Designing a nanobody against a GldM domain protein

The target is the gliding motility-associated protein GldM C-terminal domain-containing protein from Hanstruepera.

Target sequence: MKLSLFAVLLFLSLNVFAQEEITNCEVTLTKEAFLQKPIPDSCFGLSVDEIPPKIRSFKIKFRKHPSISLHGNQLNGLGKNYLKMTPVGDYITIFDIKLLEESNIKPPKSIVIEIVSKKE

Starting nanobody, numbered sequentially rather than by an antibody scheme: QVQLVESGGGSVQAGGSLRLSCAASGSISSIYRIGWYRQAPGKQRELVAAIYNDGRLIYADFVKGRFTISRDNAKNTVYLQMNSLKPEDTAVYYCKADKRTENPEDPFEIYWGQGTQVTVSS

In silico complex, binder last:
């Protein structure tokens, strides 16, 4: 008979569930803000009263440089040097985020940061 | 690959107007955003305005309604109409295109034009 509307809605809902996973967080940050806290709390989709989970490690990719692994929510010396070399308008990508403890709050799959200038 | 060619720069007196053009060519089908940036001597490059593939616009605070970004899809060209120009608008203006990739670790390729000089005298 007619498998039209129900079958289409079922397929659409299955596709919606498959796309439910958070894939990207996109933000703009100054170098100063990024240096203080590379992974912003806003990228966790926190509810009221939720606190951000603590970060064990992540990988970071600066353009024209190899990715590096970092511990905690901070840059090391090499990451700071790459940041210094990053012009306004370049992107930085954070990925492979691992939490310190198990959590119901899932990190984003990646964070894409555009470096912007300070306000005058 | 994407090539960007800026034009329309020049010298004007304060209060004057200029229209900058950024013509895009090459593999342009996946361009996500085109923006105008400027850099004055001794200063960091800064965003002026951008237009996204979905038509969303952004402007820097210092623009204060003086500049308008627009797009002509038939010509693959983005414009920056610059009115009420001030001496502090003197800079090299660059067009930037952000093109999506399929690599989640490096999700954008960026392309810059060569820049066009804008000089505003008092």
């Amino acid at each position: 008979m007619k498998l039209s509307l129900f079958a289409v809605l079922l397929f659409l809902s299955l596709n919606v569930f498959a796309q439910e996973e958070i894939t990207n967080c996109e933000v703009t940050l100054t170098k100063e803000a990024f240096l203080q806290k590379p992974i912003p709390d806003s990228c966790f989709g926190l509810s009221v009263d939720e606190i951000p989970p603590k970060i064990r490690s992540f990988k970071i990719k600066f353009r024209k440089h190899p990715s590096i692994s970092l511990h905690g929510n901070q840059l090391n010396g090499l990451g700071k040097n790459y940041l210094k070399m990053t012009p306004v308008g370049d992107y930085i990508t954070i990925f492979d985020i691992k939490l310190l403890e198990e959590s119901n709050i899932k990190p984003p799959k990646s964070i894409v940061i555009e470096i912007v200038s300070k306000k005058e | 690959q994407v090539q960007l060619v800026e034009s329309g720069g020049g010298s004007v007196q304060a209060g004057g107007s200029l229209r900058l053009s950024c013509a895009a060519s090459g593999s342009i089908s996946s361009i996500y955003r085109i923006g105008w940036y400027r850099q004055a001597p001794g200063k960091q490059r800064e965003l002026v305005a951008a237009i996204y593939n979905d038509g969303r616009l952004i402007y820097a605070d210092f623009v204060k309604g003086r500049f308008t970004i627009s797009r002509d899809n038939a010509k693959n060209t983005v414009y920056l109409q610059m009115n009420s120009l001030k001496p502090e608008d003197t800079a090299v203006y660059y067009c930037k295109a952000d093109k999506r990739t399929e690599n989640p670790e490096d999700p954008f390729e960026i392309y810059w034009g060569q820049g066009t000089q804008v000089t505003v005298s008092s």

Every structure and every effect on binding described here comes from computation, not experiment.

Q: Does the nanobody with p.Asp98Phe, in its CDR3 loop, still hold onto the target as well as before?

A: No, it is predicted to hold on far less well. Asp98 hydrogen-bonds to and rests against target Tyr91, on a strand. Phenylalanine is bulkier and its side chain cannot make that bond, which may be why the variant has no reliable bound structure. The starting design remains the running best.

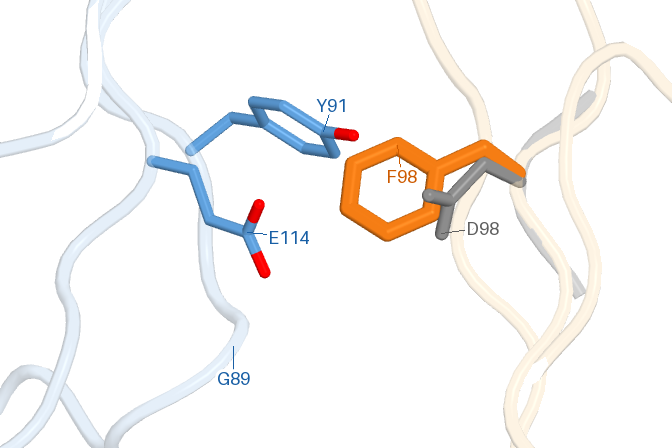
Binder p.Asp98Phe is laid onto the earlier pose, with the old side chain gray, the new one orange and target Gly89, Tyr91 and Glu114 blue. These views use one predicted model apiece and draw its polar contacts as dashes; the discussion ignores those that don't recur across predictions.

Q: Does p.Arg33Lys in CDR1, together with p.Asp98Leu, make the binder stick better?

A: No, predicted binding is much worse, and the binder cannot be placed with confidence. Arg33 forms a salt bridge with target Glu114. Lysine keeps that positive charge, whereas leucine removes the group that bonds to target Tyr91. Leucine is the likelier culprit, but this round does not separate them.

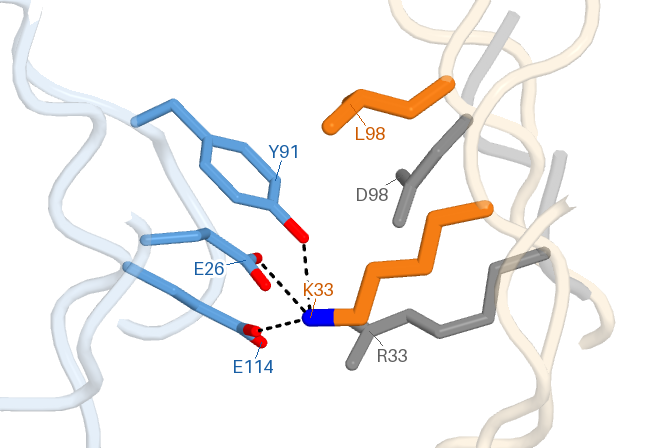
Binder p.Arg33Lys and p.Asp98Leu appear with target Glu26, Tyr91 and Glu114.

Q: Compared with the running best, has binding improved with p.Tyr32Phe in CDR1 and p.Ile110Leu in CDR3?

A: No, computed binding has declined. Tyr32 only grazes target Glu26, while Phe32 lies against target Tyr91. Leu110 meets target Arg63, Asp90 and Tyr91, as isoleucine does. Elsewhere, binder Pro107 leaves target Val112, and binder Glu46 moves away from the like-charged target Glu120. Lost packing may outweigh the eased repulsion, though neither mutation can be singled out.

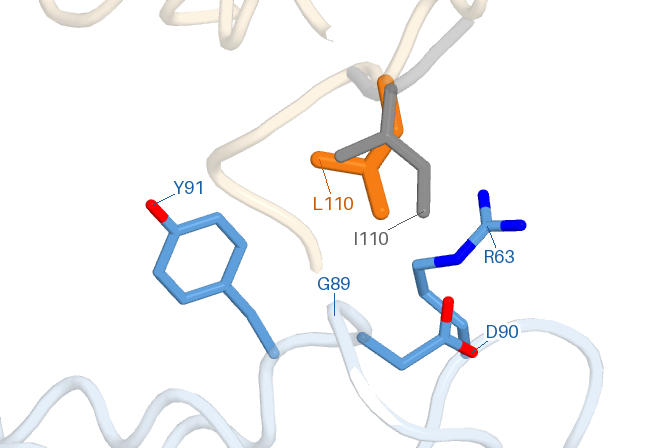
Binder p.Ile110Leu is shown with target Arg63, Gly89, Asp90 and Tyr91.

Q: Do p.Lys96Leu and p.Asp98Thr, both in CDR3, do anything to binding at all?

A: Yes, they are predicted to weaken it greatly, leaving no dependable model of the complex. Lys96 touches target Gly89, hydrogen-bonds to its backbone and forms a salt bridge with target Glu114. Leucine cannot supply those polar interactions, and threonine may not reproduce the bond from Asp98 to target Tyr91.

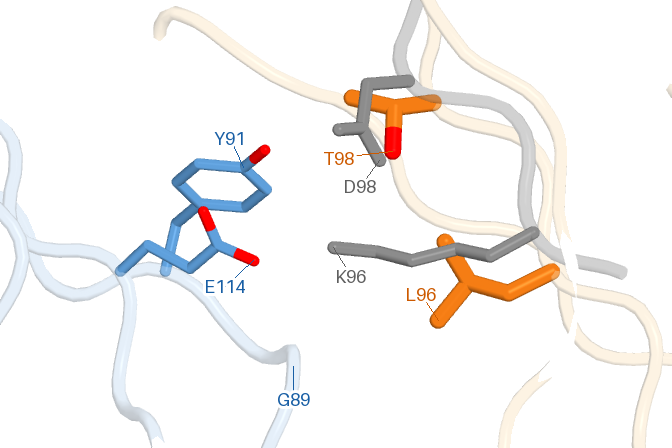
Binder p.Lys96Leu and p.Asp98Thr are drawn with target Gly89, Tyr91 and Glu114.

Q: With p.Asp106Pro and p.Ile110Met in CDR3, does the binder hold on as well as before?

A: No, its expected hold is far weaker, and its placement is uncertain. Asp106 merely brushes target Lys61 and Arg63, while Ile110 sits against target Arg63, Asp90 and Tyr91. Proline could distort the loop, or flexible methionine could fit less snugly than branched isoleucine.

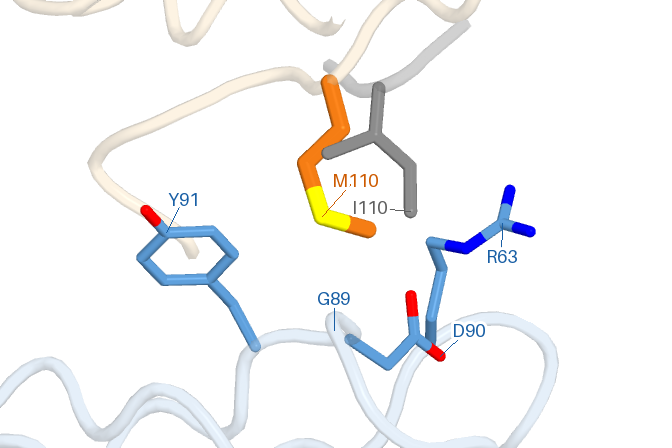
Binder p.Ile110Met appears with target Arg63, Gly89, Asp90 and Tyr91.

Q: Do the CDR3 mutations p.Phe108Tyr and p.Ile110Arg make the binder stick better?

A: No, they make modelled binding much worse, and no trustworthy arrangement emerges. Phe108 lies on target Tyr91 and Val112, where an added hydroxyl may be awkward to bury. Arg110 puts a positive charge where isoleucine touches target Arg63, a possible repulsion despite the target's nearby Asp90.

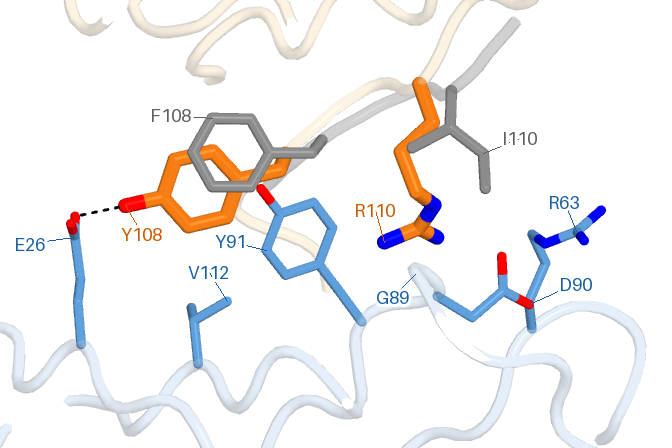
Binder p.Phe108Tyr and p.Ile110Arg are shown with target residues including Arg63, Asp90, Tyr91 and Val112.

Q: Set against the running best, does the p.Arg33Met version show improved binding?

A: No, predicted binding falls sharply, with no well-defined complex. Methionine offers a long side chain but no charge to pair with target Glu114. Because the mutation stands alone, it suggests that this CDR1 position needs a positive charge.

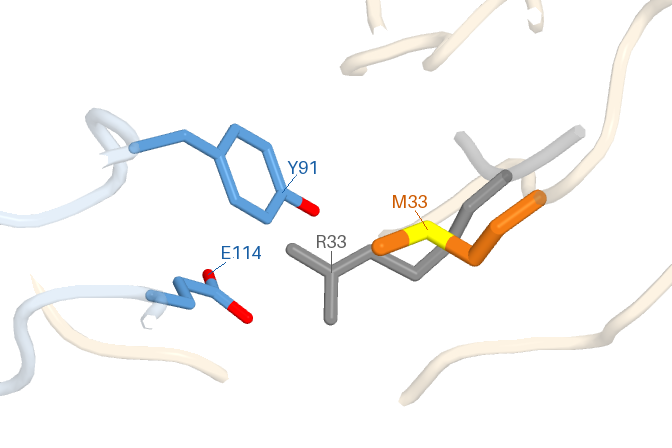
Binder p.Arg33Met is drawn with target Tyr91 and Glu114.

Q: Does combining p.Asp98Glu with p.Pro107Tyr in CDR3 affect binding at all?

A: Yes, it severely weakens computed binding, and the new contacts cannot be read reliably. Glutamate keeps the charge of Asp98 but may be too long for its bond to target Tyr91. Tyrosine replaces a compact, rigid proline resting on target Thr93 and Val112. Either could be responsible.

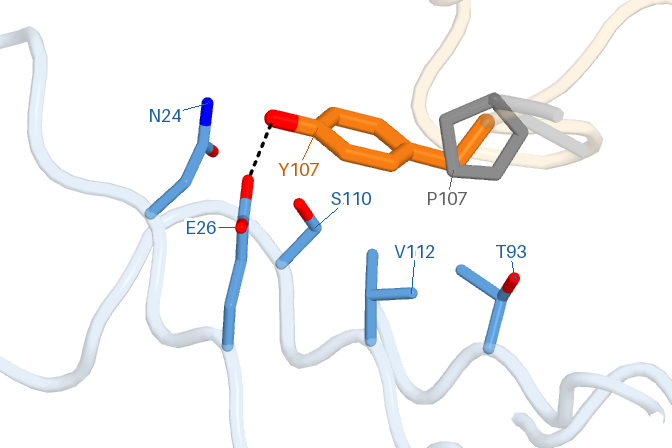
Binder p.Pro107Tyr appears with target Asn24, Glu26, Thr93, Ser110 and Val112.

Q: Does the p.Phe108Ile variant still hold onto the target as well as before?

A: Yes, and it is predicted to hold far better. Phe108 contacts target Tyr91 and Val112. Ile108 stays against Tyr91, adds packing with target Arg63 and makes a backbone hydrogen bond to that arginine. The smaller, branched side chain may let CDR3 settle more closely.

Elsewhere, binder Lys96 gains a hydrogen bond to target Tyr91, binder Tyr52 meets target Glu26, and binder Tyr37 shifts its packing from target Gly89 to Glu114. Binder Arg45 loses its bond to the backbone of target Val88, and binder Glu46 no longer crowds target Glu120. This variant becomes the running best, so Ile108 is carried forward.

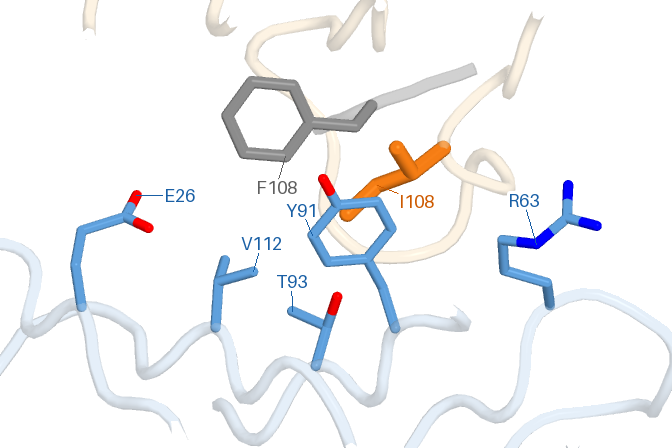
Binder p.Phe108Ile is shown with target Glu26, Arg63, Tyr91, Thr93 and Val112.

Q: Does p.Glu105Asn, in CDR3, make the binder stick better?

A: No, it makes expected binding much worse, and the binder finds no convincing position. In the running best, Glu105 hydrogen-bonds to target Ser67 and leans on target Phe95. Asparagine is shorter and neutral, so it may lack the reach or charge for that bond.

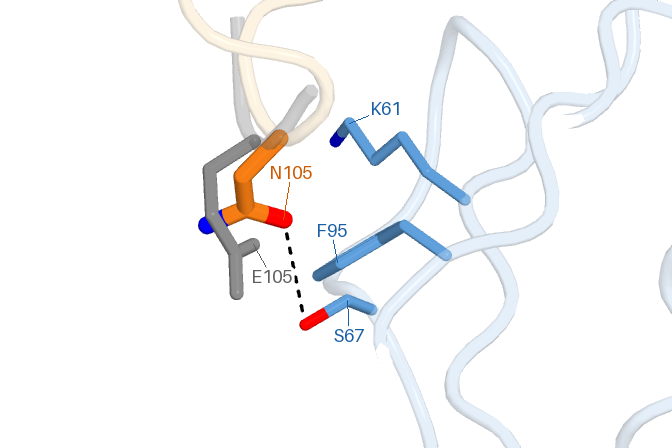
Binder p.Glu105Asn is drawn with target Lys61, Ser67 and Phe95.

Q: Compared with the running best, has p.Tyr32Arg in CDR1 improved binding?

A: No, modelled binding has declined steeply. Tyr32 now lies against target Glu26 and hydrogen-bonds to it. Arg32 instead makes a salt bridge to Glu26 and a hydrogen bond to target Tyr91, while binder Tyr37 loses its packing with target Glu114. The new contacts look attractive and do not explain so large a decline.

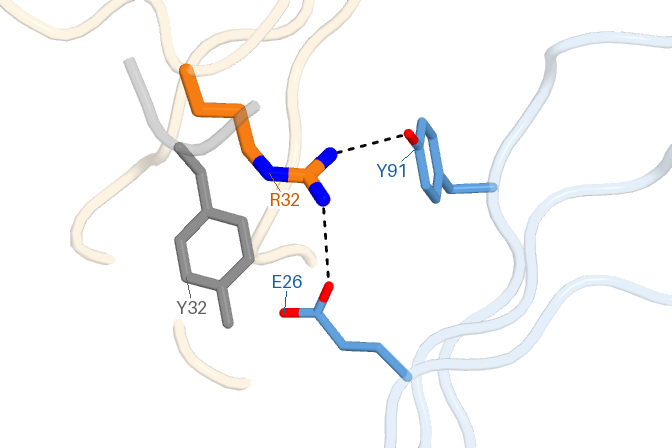
Binder p.Tyr32Arg appears with target Glu26 and Tyr91.

Q: Do p.Lys96Tyr and p.Glu105Trp do anything to binding?

A: Yes, they weaken it greatly in the prediction, which leaves the binding geometry unresolved. Lys96 pairs with target Glu114 and hydrogen-bonds to target Gly89 and Tyr91, while Glu105 reaches target Ser67 and Phe95. Bulky, neutral rings probably cannot maintain the same polar links, though their separate costs are unknown.

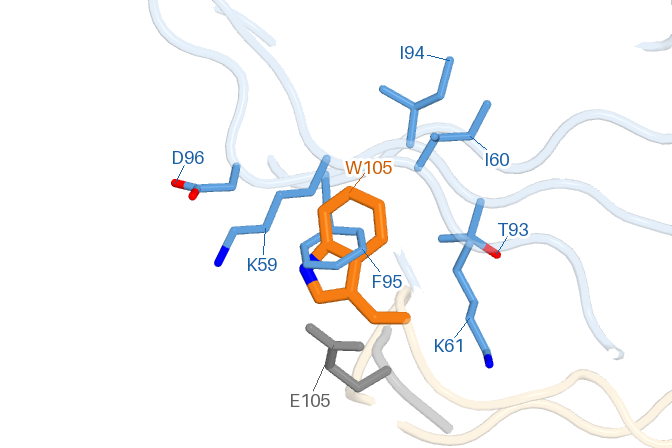
Binder p.Glu105Trp is laid onto the earlier pose among target residues including Lys61, Thr93 and Phe95.

Q: With p.Arg100Leu and p.Glu105Tyr in CDR3, is the hold as good as before?

A: No, the computed hold is far weaker. Arg100 forms a salt bridge with target Glu26 and touches target Val112, whereas Leu100 makes no lasting contact. Tyr105 stays on target Phe95 but lacks the bond to target Ser67.

The binder also shifts. Its Arg45 bonds to the backbone of target Val88 and its Pro107 meets target Thr93, but the contacts that its Tyr37, Tyr52 and Lys96 gain with Ile108 disappear. Lost polar interactions at either mutated position could drive the decline.

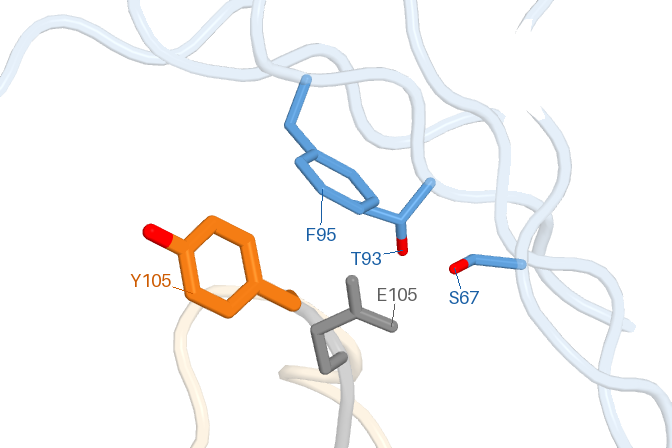
Binder p.Glu105Tyr is shown with target Ser67, Thr93 and Phe95.

Q: With Ile108 in place, does p.Asp98Phe make the binder stick better?

A: No, predicted binding is again much worse, with no credible bound structure. Asp98 still touches and hydrogen-bonds to target Tyr91 in the running best. The same result in both backgrounds suggests that this spot needs a small hydrogen-bond acceptor.

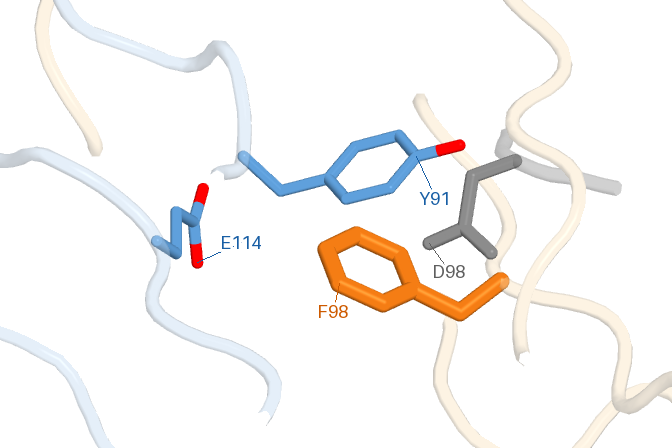
Binder p.Asp98Phe is drawn with target Tyr91 and Glu114.

Q: Does the p.Pro104Val version, altered in CDR3, improve on the running best?

A: No, expected binding drops a long way. Both proline and valine contact target Phe95. However, binder Lys96 loses its hydrogen bond and packing with target Tyr91, and binder Tyr52 leaves target Glu26, although binder Asp61 gains packing with target Lys119. Proline may hold the loop in a shape that supports contacts elsewhere.

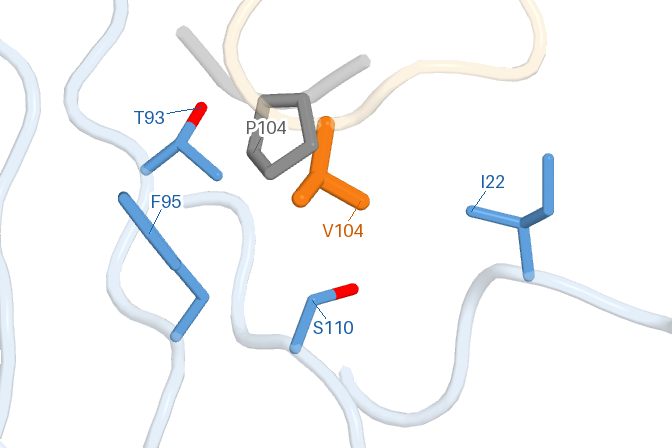
Binder p.Pro104Val appears with target Ile22, Thr93, Phe95 and Ser110.

Q: Do p.Arg33Lys in CDR1 and p.Tyr52Arg in CDR2 change binding at all?

A: Yes, they are predicted to strengthen it. Where Arg33 pairs only with target Glu114, Lys33 forms salt bridges with target Glu26 and Glu114 and rests on target Tyr91. Arg52 only skims Glu26, against which Tyr52 packs. Binder Tyr37 moves its packing from target Glu114 back to Gly89, and binder Lys43 settles against target Glu120.

Lysine's place between the glutamates is a plausible explanation, but neither mutation is tested alone. Both are carried forward in the new running best.

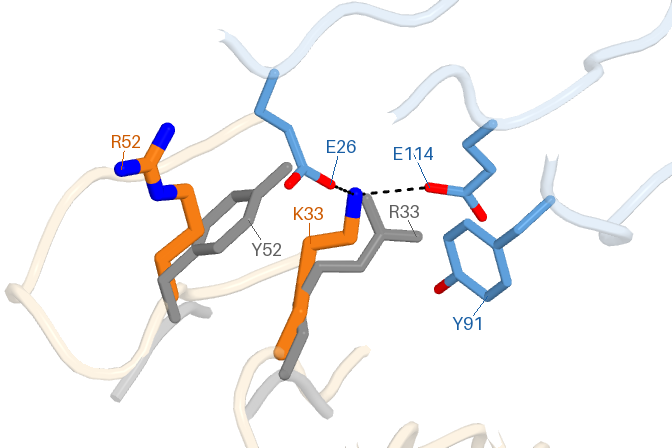
Binder p.Arg33Lys and p.Tyr52Arg are shown with target Glu26, Tyr91 and Glu114.

Q: On this background, does the p.Pro104Val variant hold on as well as before?

A: No, its modelled hold is much weaker. Pro104 lies on target Phe95, whereas Val104 meets target Ser110. Binder Lys33 gains a hydrogen bond to target Tyr91 but loses its salt bridge to target Glu26. In the framework, Lys43 loses its packing with target Glu120, and Arg45 its backbone bond to target Ser117. These distant changes again suggest that proline shapes the loop, and the mutation is not kept.

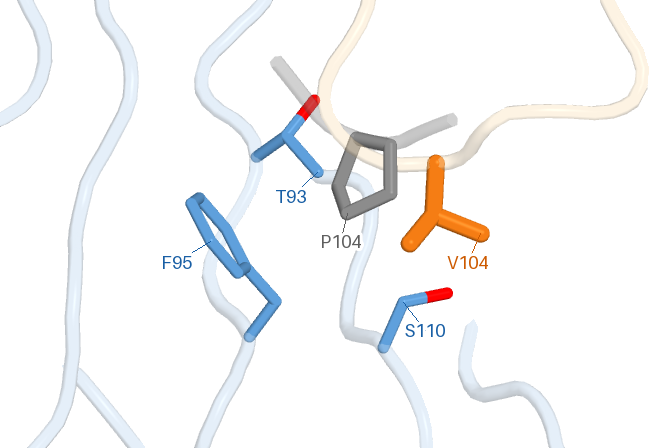
Binder p.Pro104Val is drawn with target Thr93, Phe95 and Ser110.

The best design overall carries p.Arg33Lys, p.Tyr52Arg and p.Phe108Ile. It is predicted to bind far better than the starting nanobody, and its interface is modelled with confidence.

Final sequence: QVQLVESGGGSVQAGGSLRLSCAASGSISSIYKIGWYRQAPGKQRELVAAIRNDGRLIYADFVKGRFTISRDNAKNTVYLQMNSLKPEDTAVYYCKADKRTENPEDPIEIYWGQGTQVTVSS

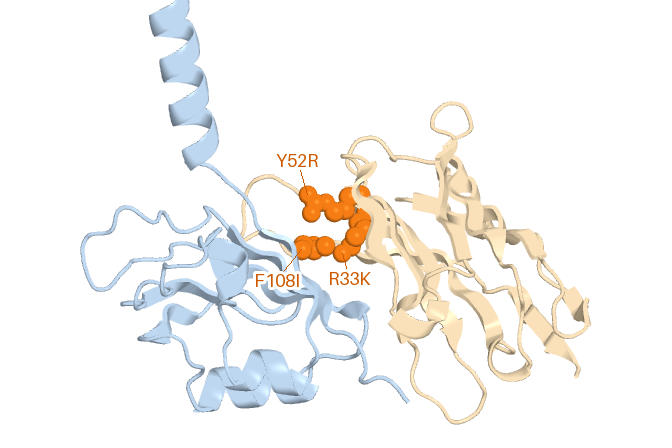
The whole final complex shows the target in pale blue and the binder in pale orange, with the side chains changed by p.Arg33Lys, p.Tyr52Arg and p.Phe108Ile as orange spheres.

What, then, does this target want from a binder? The predictions favor positive side chains facing its Glu26 and Glu114: binder Lys33 reaching both, Lys96 paired with Glu114 and Arg100 with Glu26. Lys33 is favored in company with Arg52, whose own contribution is unresolved. Target Tyr91 is the hub, hydrogen-bonded by binder Lys96 and Asp98 and flanked by binder Ile108 and Ile110. A compact, branched hydrophobic residue at 108 gives the largest predicted gain.

Along the binder's CDR3, the predictions favor keeping the rigid Pro104 on target Phe95, Glu105 bonded to target Ser67, and Pro107 against target Lys61 and Arg63. The framework extends the interface, with Tyr37 bonding to target Glu114, Gln44, Arg45 and Leu47 lying along target Val116 and Ser117, and Lys43 and Asp61 pairing with target Glu120 and Lys119, respectively.

On the binder, the predictions argue against removing the charge at 33, placing phenylalanine at 98, trading Pro104 for valine or shortening Glu105 to asparagine. Substitutions at 96, 100, 106, 107 and 110 also fare poorly, though they are tested only alongside other mutations. They also favor leaving Tyr32 in place, since arginine there makes a new salt bridge and still gives much weaker predicted binding.